Minibinder mutants against mitochondrial glutaredoxin-2

The target is metazoan mitochondrial glutaredoxin-2.

Target sequence: MAAVINFATDRVRALFRAISRLFEGDEVNEERMAAAKTFVDSILNKYKVAVFSKTYCPYCTKAKDALSSFKLNPDVYHVVELDERSDGQDIQDYLHSITGGRSVPRVFIGGKFFGGGDDTAAAKSSGLLEKQLSEVGAL

Starting binder sequence: MSLREIRRRLRRAARRGDAREFREALAEFARGLFEYPEDEFYDAIYRIGLAARRHRRELRRLLAAQ

Co-folded model of the target and the binder:
């Protein structure tokens, strides 16, 4: 129930935002993107591990499950659920500009883009994820 | 109708400030709103935004033509 509602709400919000932006000026759009950049950079600077996620996305759940097995301290690990934020689409656009993809999840380790859900799960199975987390001091 | 063709219709209507065609193409897009794959949906949304920036003068006429 909640996941279906969150999916539908996210899709409707994305459509209305796209319509609204057709009539907005460059200054408003630049301000939104600058705010999204500031927010993402603050998350990447504060946390050694960050996951940009949507609550209804199975690949996001997969990435979060892989990371949760390490019981990371909340001082170093943070999840941003984009579908629960009014600026979620702005953040998604910014993430596209720095990672080359709009999909979620976008997993960052040590401030650098690590991968999506399949990448993170594969890295857990191979031991690479534990190694990367140790190298940045998250473990 | 394919998502690619819907995007082309939206871009052309935006470029020309054609409110009727824009509304019709948007209605067609909305019919598949919950069925498009996630990546395709958000790619289409992004590309529509790019077209809107390129044709801003004409799009502001859409607002006035309401």

All structures here are predicted, and the binding outcomes are computed from them rather than measured.

The first mutant has arginine in place of binder Glu38, and what this does, basically, is reduce predicted binding. In the starting design, which remains the baseline, Glu38 on helix 3 forms a salt bridge with target Arg11 and a hydrogen bond with target Tyr56. The mutant cannot be placed reliably, but repulsion from Arg11 plausibly outweighs any attraction to nearby target Asp10.

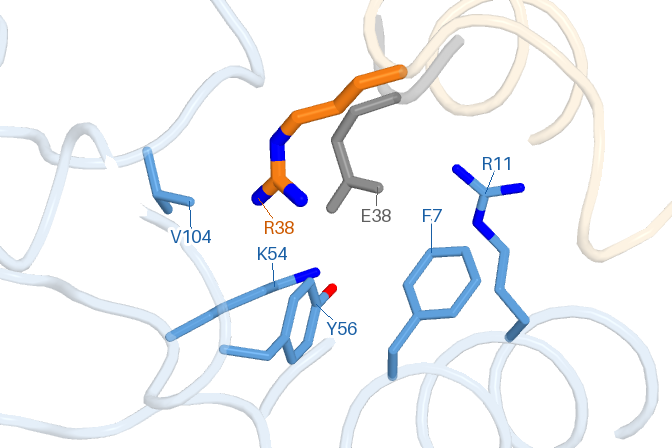
Arginine (new side chain, orange) in place of Glu38 (old, gray), laid onto the earlier pose, with target residues including Arg11 and Tyr56 in blue. In every panel, a dashed line is a polar contact in that particular model; the text goes by what most predictions agree on, which may be fewer bonds.

From what the model says, tryptophan in place of Tyr42 with leucine in place of Arg56, both on helix 3, likely has little effect on binding. Trp42 trades hydrogen bonds to target Asp10 and Lys54 for wider packing. Leu56 rests on target Leu22, while the salt bridges from binder Arg56 and Arg53 to target Asp26 disappear. Gains and losses may cancel, and neither mutation is kept.

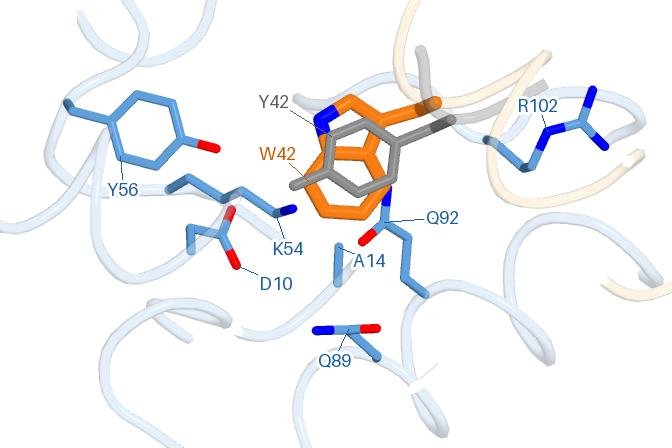
Tryptophan in place of Tyr42, with target Asp10, Lys54, Gln89 and Arg102.

With valine in place of Leu26 on helix 2 and leucine in place of Ile45 on helix 3, binding is expected to stay about level with the baseline. The shorter Val26 only grazes target Ile19, and position 45 moves from target Leu15 and Ala18 to Ala14. The contacts do not explain why this thinner packing is tolerated. The baseline stands.

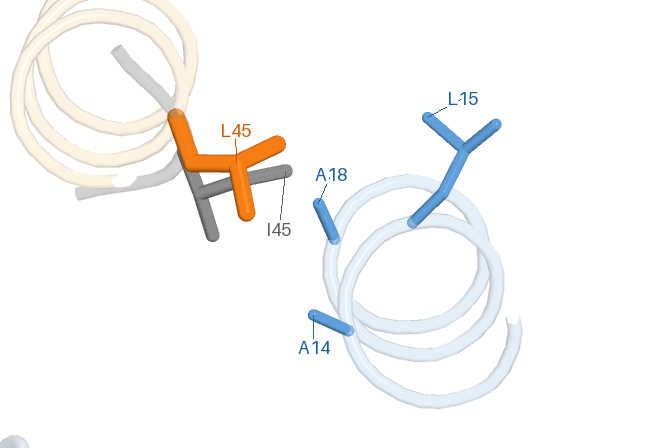
Leucine in place of Ile45, with target Ala14, Leu15 and Ala18.

All told, the mutant with tyrosine in place of Pro37 and glutamate in place of Tyr42 is predicted to bind more weakly, and is dropped. Pro37, in the loop before helix 3, only brushes target Arg11, although its rigid ring may shape the turn. Tyr42 hydrogen bonds to target Asp10 and Lys54. The new pose is uncertain, and this pair alone cannot show which mutation is responsible.

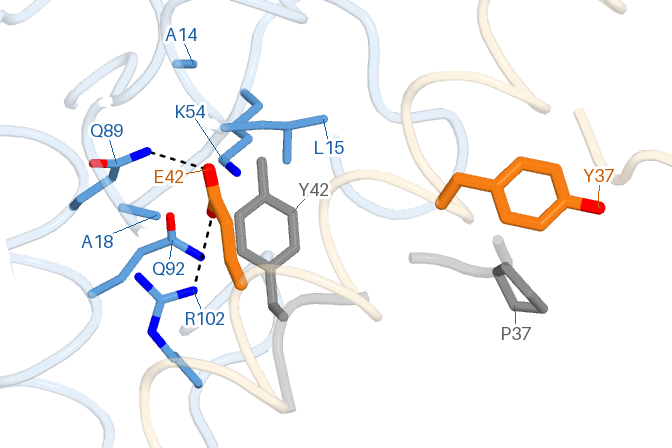
Glutamate in place of Tyr42 and tyrosine in place of Pro37, with target Lys54, Gln92 and Arg102.

The modeled complex suggests that proline in place of Phe34 with aspartate in place of Glu38 loosens binding, so neither is kept. Loop residue Phe34 lies against target Phe7, Ala8, Arg11 and Val12. No dependable pose emerges, but proline presumably covers less of that patch, and the shorter aspartate may struggle to reach target Arg11.

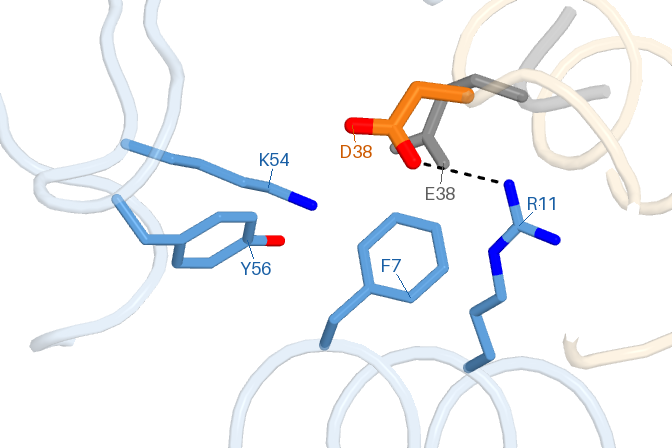
Aspartate in place of Glu38, with target Phe7, Arg11, Lys54 and Tyr56.

Phenylalanine in place of Arg23 with glutamate in place of Leu50 probably improves binding, according to the prediction. Neither original residue touches the target consistently. Now binder Phe23 on helix 2 covers the hydrophobic target Leu22, and Glu50 on helix 3 forms a salt bridge with target Arg21, although binder Leu63 leaves target Phe23. Either mutation could account for the gain, and both enter the baseline.

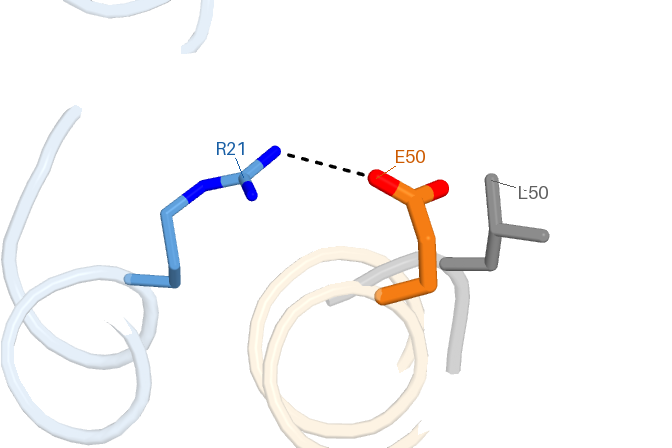
Glutamate in place of Leu50, with target Arg21.

What histidine in place of Leu33 and leucine in place of Arg56 do together is sharply reduce predicted binding, and the baseline stands. Loop residue Leu33 nestles against target Arg11, Val12 and Leu15, while Arg56 now meets target Leu22, Glu24 and Asp26. The mutant has no trustworthy pose. Since Leu56 is tolerated in an earlier pair, suspicion falls on putting polar histidine into a largely hydrophobic site.

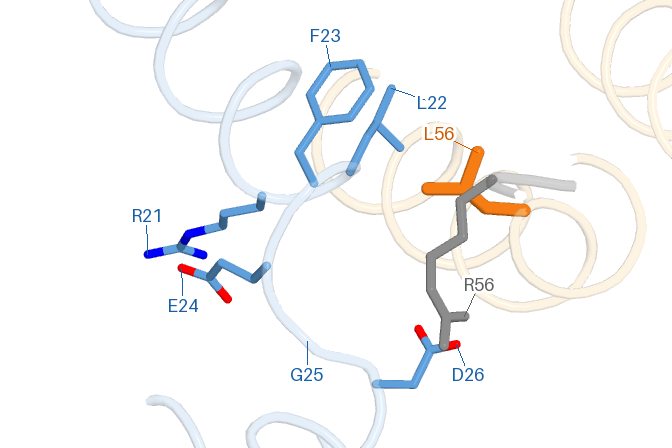
Leucine in place of Arg56, with target Leu22, Glu24 and Asp26.

From what the model says, glutamate in place of Tyr42, this time alone, likely enhances binding by a large margin, and it joins the baseline. Where tyrosine offers hydrogen bonds and packing, Glu42 forms salt bridges with target Lys54 and Arg102 and a hydrogen bond with target Gln92. Binder Asp39 also gains a hydrogen bond to target Ser103. Pairing with the basic residues appears to outweigh the like charge of nearby target Asp10. The earlier setback with Glu42 may therefore stem from Tyr37, though the baseline also differs.

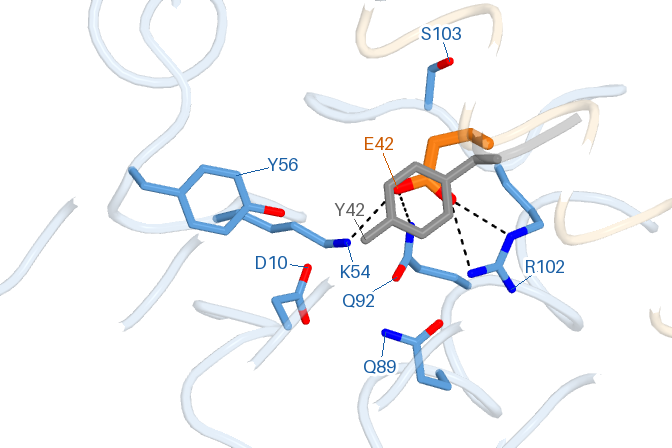
Glutamate in place of Tyr42, with target Asp10, Lys54, Gln92, Arg102 and Ser103.

Once aspartate stands in place of Phe41 and glutamine in place of Arg56, binding is expected to fall far below the baseline, so both are discarded. Phe41 on helix 3 sits against target Arg11 and Ala14, and Arg56 lies along target Leu22, Phe23 and Glu24. The new contacts cannot be assigned, but exchanging an interface ring for a small charged group seems the harsher change.

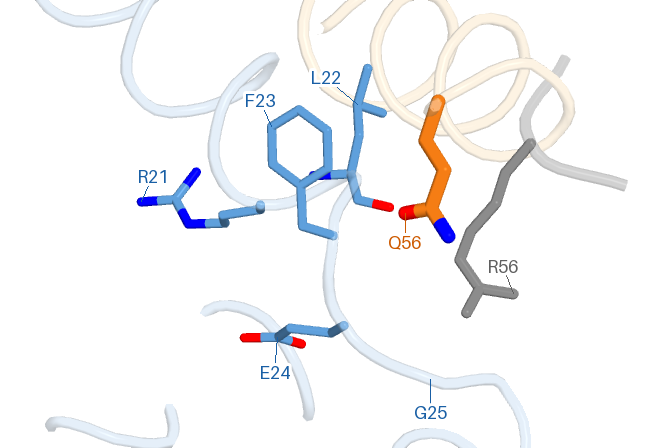
Glutamine in place of Arg56, with target Leu22, Phe23 and Glu24.

All told, the mutant with arginine in place of Phe29 and phenylalanine in place of Ile48 is predicted to bind far more weakly, and is set aside. Phe29 on helix 2 touches target Leu15, and Ile48 on helix 3 touches target Ala18. Arginine may bury a charge and phenylalanine may crowd a close fit, but the pose is too uncertain to tell.

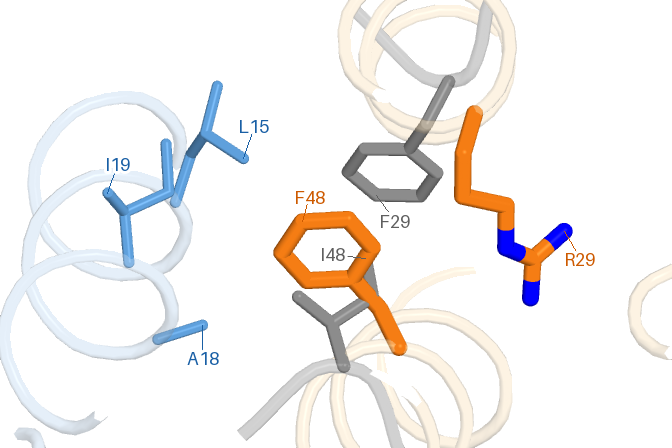
Phenylalanine in place of Ile48 and arginine in place of Phe29, with target Leu15, Ala18 and Ile19.

The modeled complex suggests that alanine in place of Glu21 with leucine in place of His55 tightens binding, and both are carried forward. Binder position 21, on helix 2, has no lasting target contact in either form. Position 55, on helix 3, meets target Leu22 before and after, and leucine is plausibly the better hydrophobic partner. Ala21 could also help by stabilizing its helix, so the credit cannot be divided.

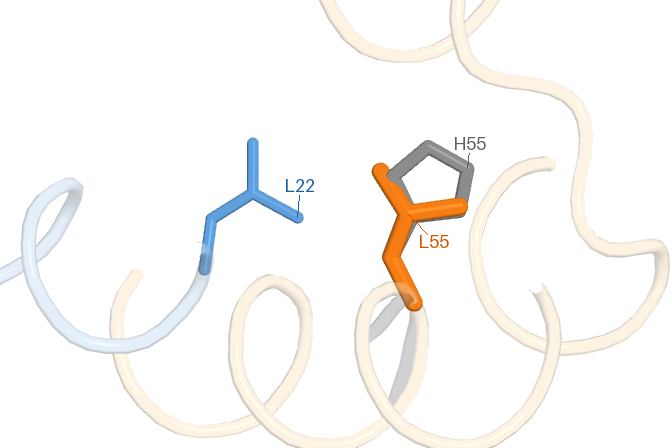
Leucine in place of His55, with target Leu22.

Glutamate in place of Ile45 with aspartate in place of Arg53 probably impairs binding severely, as modeled, and neither is kept. On helix 3, Glu45 gains a salt bridge with target Arg102, and Asp53 turns a like-charge approach to target Arg21 into another. However, position 45 loses target Leu15, binder Ile48 loses target Ala18, and binder Asp39 loses target Ser103. The new salt bridges apparently do not repay the disruption around them.

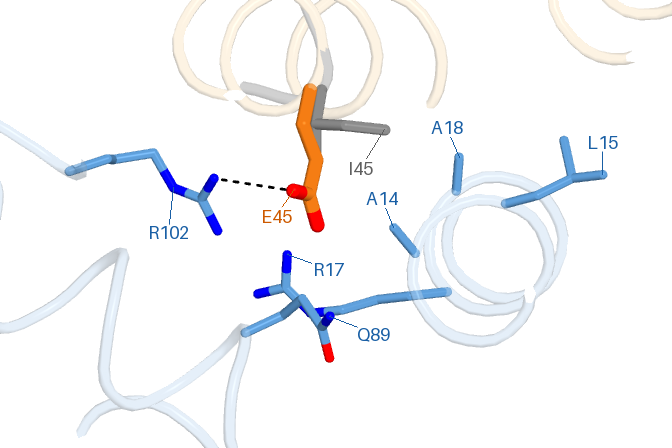
Glutamate in place of Ile45, with target Ala14, Leu15 and Arg102.

What tyrosine in place of Phe41 and arginine in place of Ile45 do, basically, is greatly reduce predicted binding, leaving the baseline unchanged. The original pair covers target Arg11, Ala14, Leu15 and Arg102, but neither replacement keeps a stable contact. The binder shifts, and its Leu33 and Phe34 lose some packing too. This patch seems to have little room for added bulk or polarity.

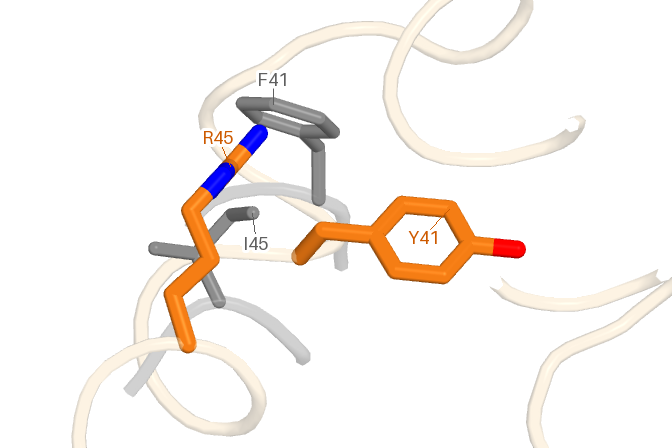
Arginine in place of Ile45 and tyrosine in place of Phe41, with the old binder laid onto the new pose.

With methionine in place of Glu38 and leucine in place of Glu50, binding is expected to decrease steeply, and the baseline holds. The salt bridges to target Arg11 and Arg21 both vanish. Met38 lies against target Tyr56 and Asp83 instead, Leu50 finds no regular partner, and binder Glu42 loses its hydrogen bond to target Gln92. The new packing looks like a poor substitute for the charge pairs.

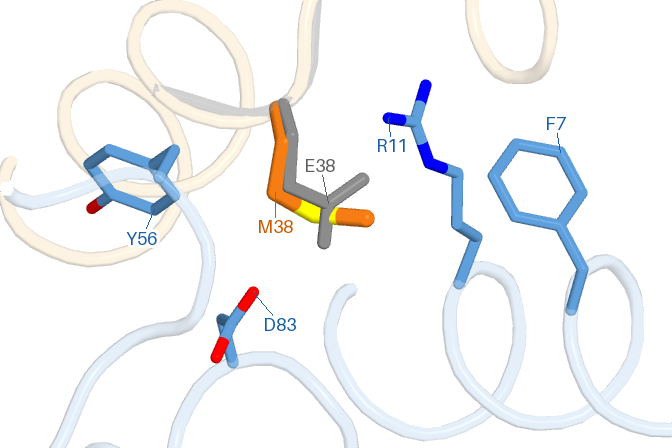
Methionine in place of Glu38, with the old binder laid onto the new pose beside target Arg11, Tyr56 and Asp83.

All told, the mutant with isoleucine in place of Tyr36 and leucine in place of Ile45 is computed to bind much more weakly, and is dropped. Loop position 36 keeps its backbone hydrogen bond to target Arg11, while Leu45 retains target Ala14 but loses Leu15 and Arg102. Since Leu45 is tolerated in an earlier pair, the contacts do not fully explain so large a loss. Tyr36 may support the loop, or this baseline may depend more on Ile45.

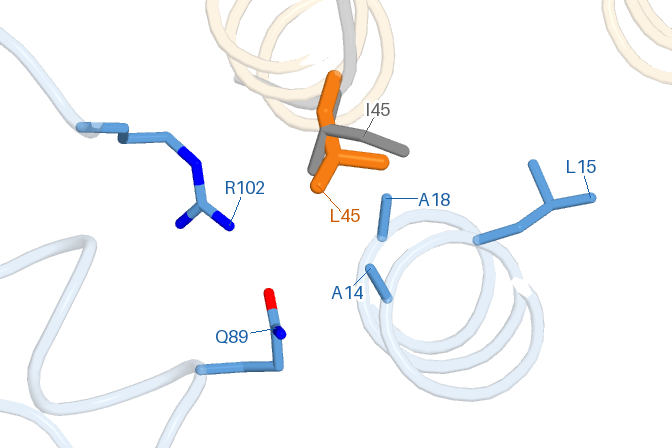
Leucine in place of Ile45, with target Ala14, Leu15 and Arg102.

The modeled complex suggests that tryptophan in place of Glu42 loosens binding, so glutamate stays. The ring spreads over target Asp10, Ala14, Gln89 and Gln92, but the salt bridges to target Lys54 and Arg102 are gone, as is the bond from binder Asp39 to target Ser103. Charge appears to matter more than size here.

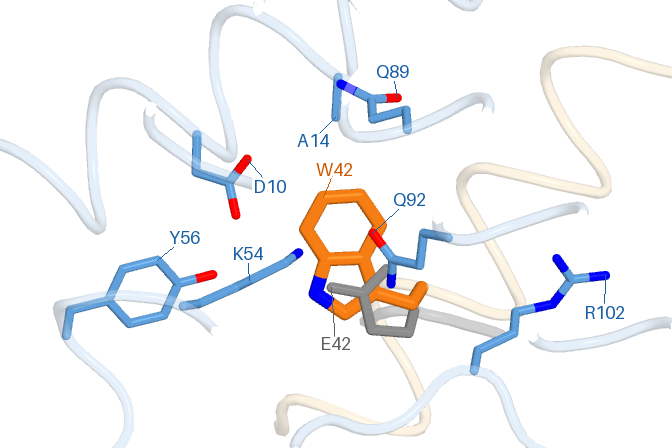
Tryptophan in place of Glu42, with target Asp10, Lys54, Gln92 and Arg102.

The best design overall carries Ala21, Phe23, Glu42, Glu50 and Leu55. It has a confidently modeled interface and is predicted to bind far better than the starting design.

Final binder sequence: MSLREIRRRLRRAARRGDARAFFEALAEFARGLFEYPEDEFEDAIYRIGEAARRLRRELRRLLAAQ

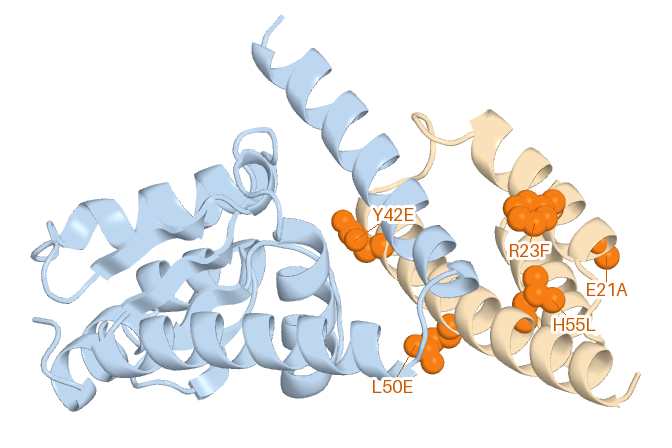
The whole final complex, with the target pale blue, the binder pale orange and side chains that differ from the start as orange spheres.

The predictions favor a hydrophobic binder face along the target helix running from Phe7 to Leu22. Binder Phe29, Leu33, Phe34, Phe41, Ile45 and Ile48 cover the stretch up to target Ala18, and binder Phe23 and Leu55 meet target Leu22. Around that face, they favor glutamates opposite the target's basic residues: binder Glu38 for Arg11, Glu42 for Lys54 and Arg102, and Glu50 for Arg21. Only positions 38 and 42 are tested singly, so the other preferences rest on paired mutations.

The predictions argue against charged or more polar side chains in the hydrophobic face, even where a new salt bridge forms, and against arginine at binder position 38 or an aromatic ring in place of Glu42. They also favor leaving the binder's loop from Leu33 to Pro37 intact, since every mutant that alters it, always alongside another mutation, is predicted to bind more weakly.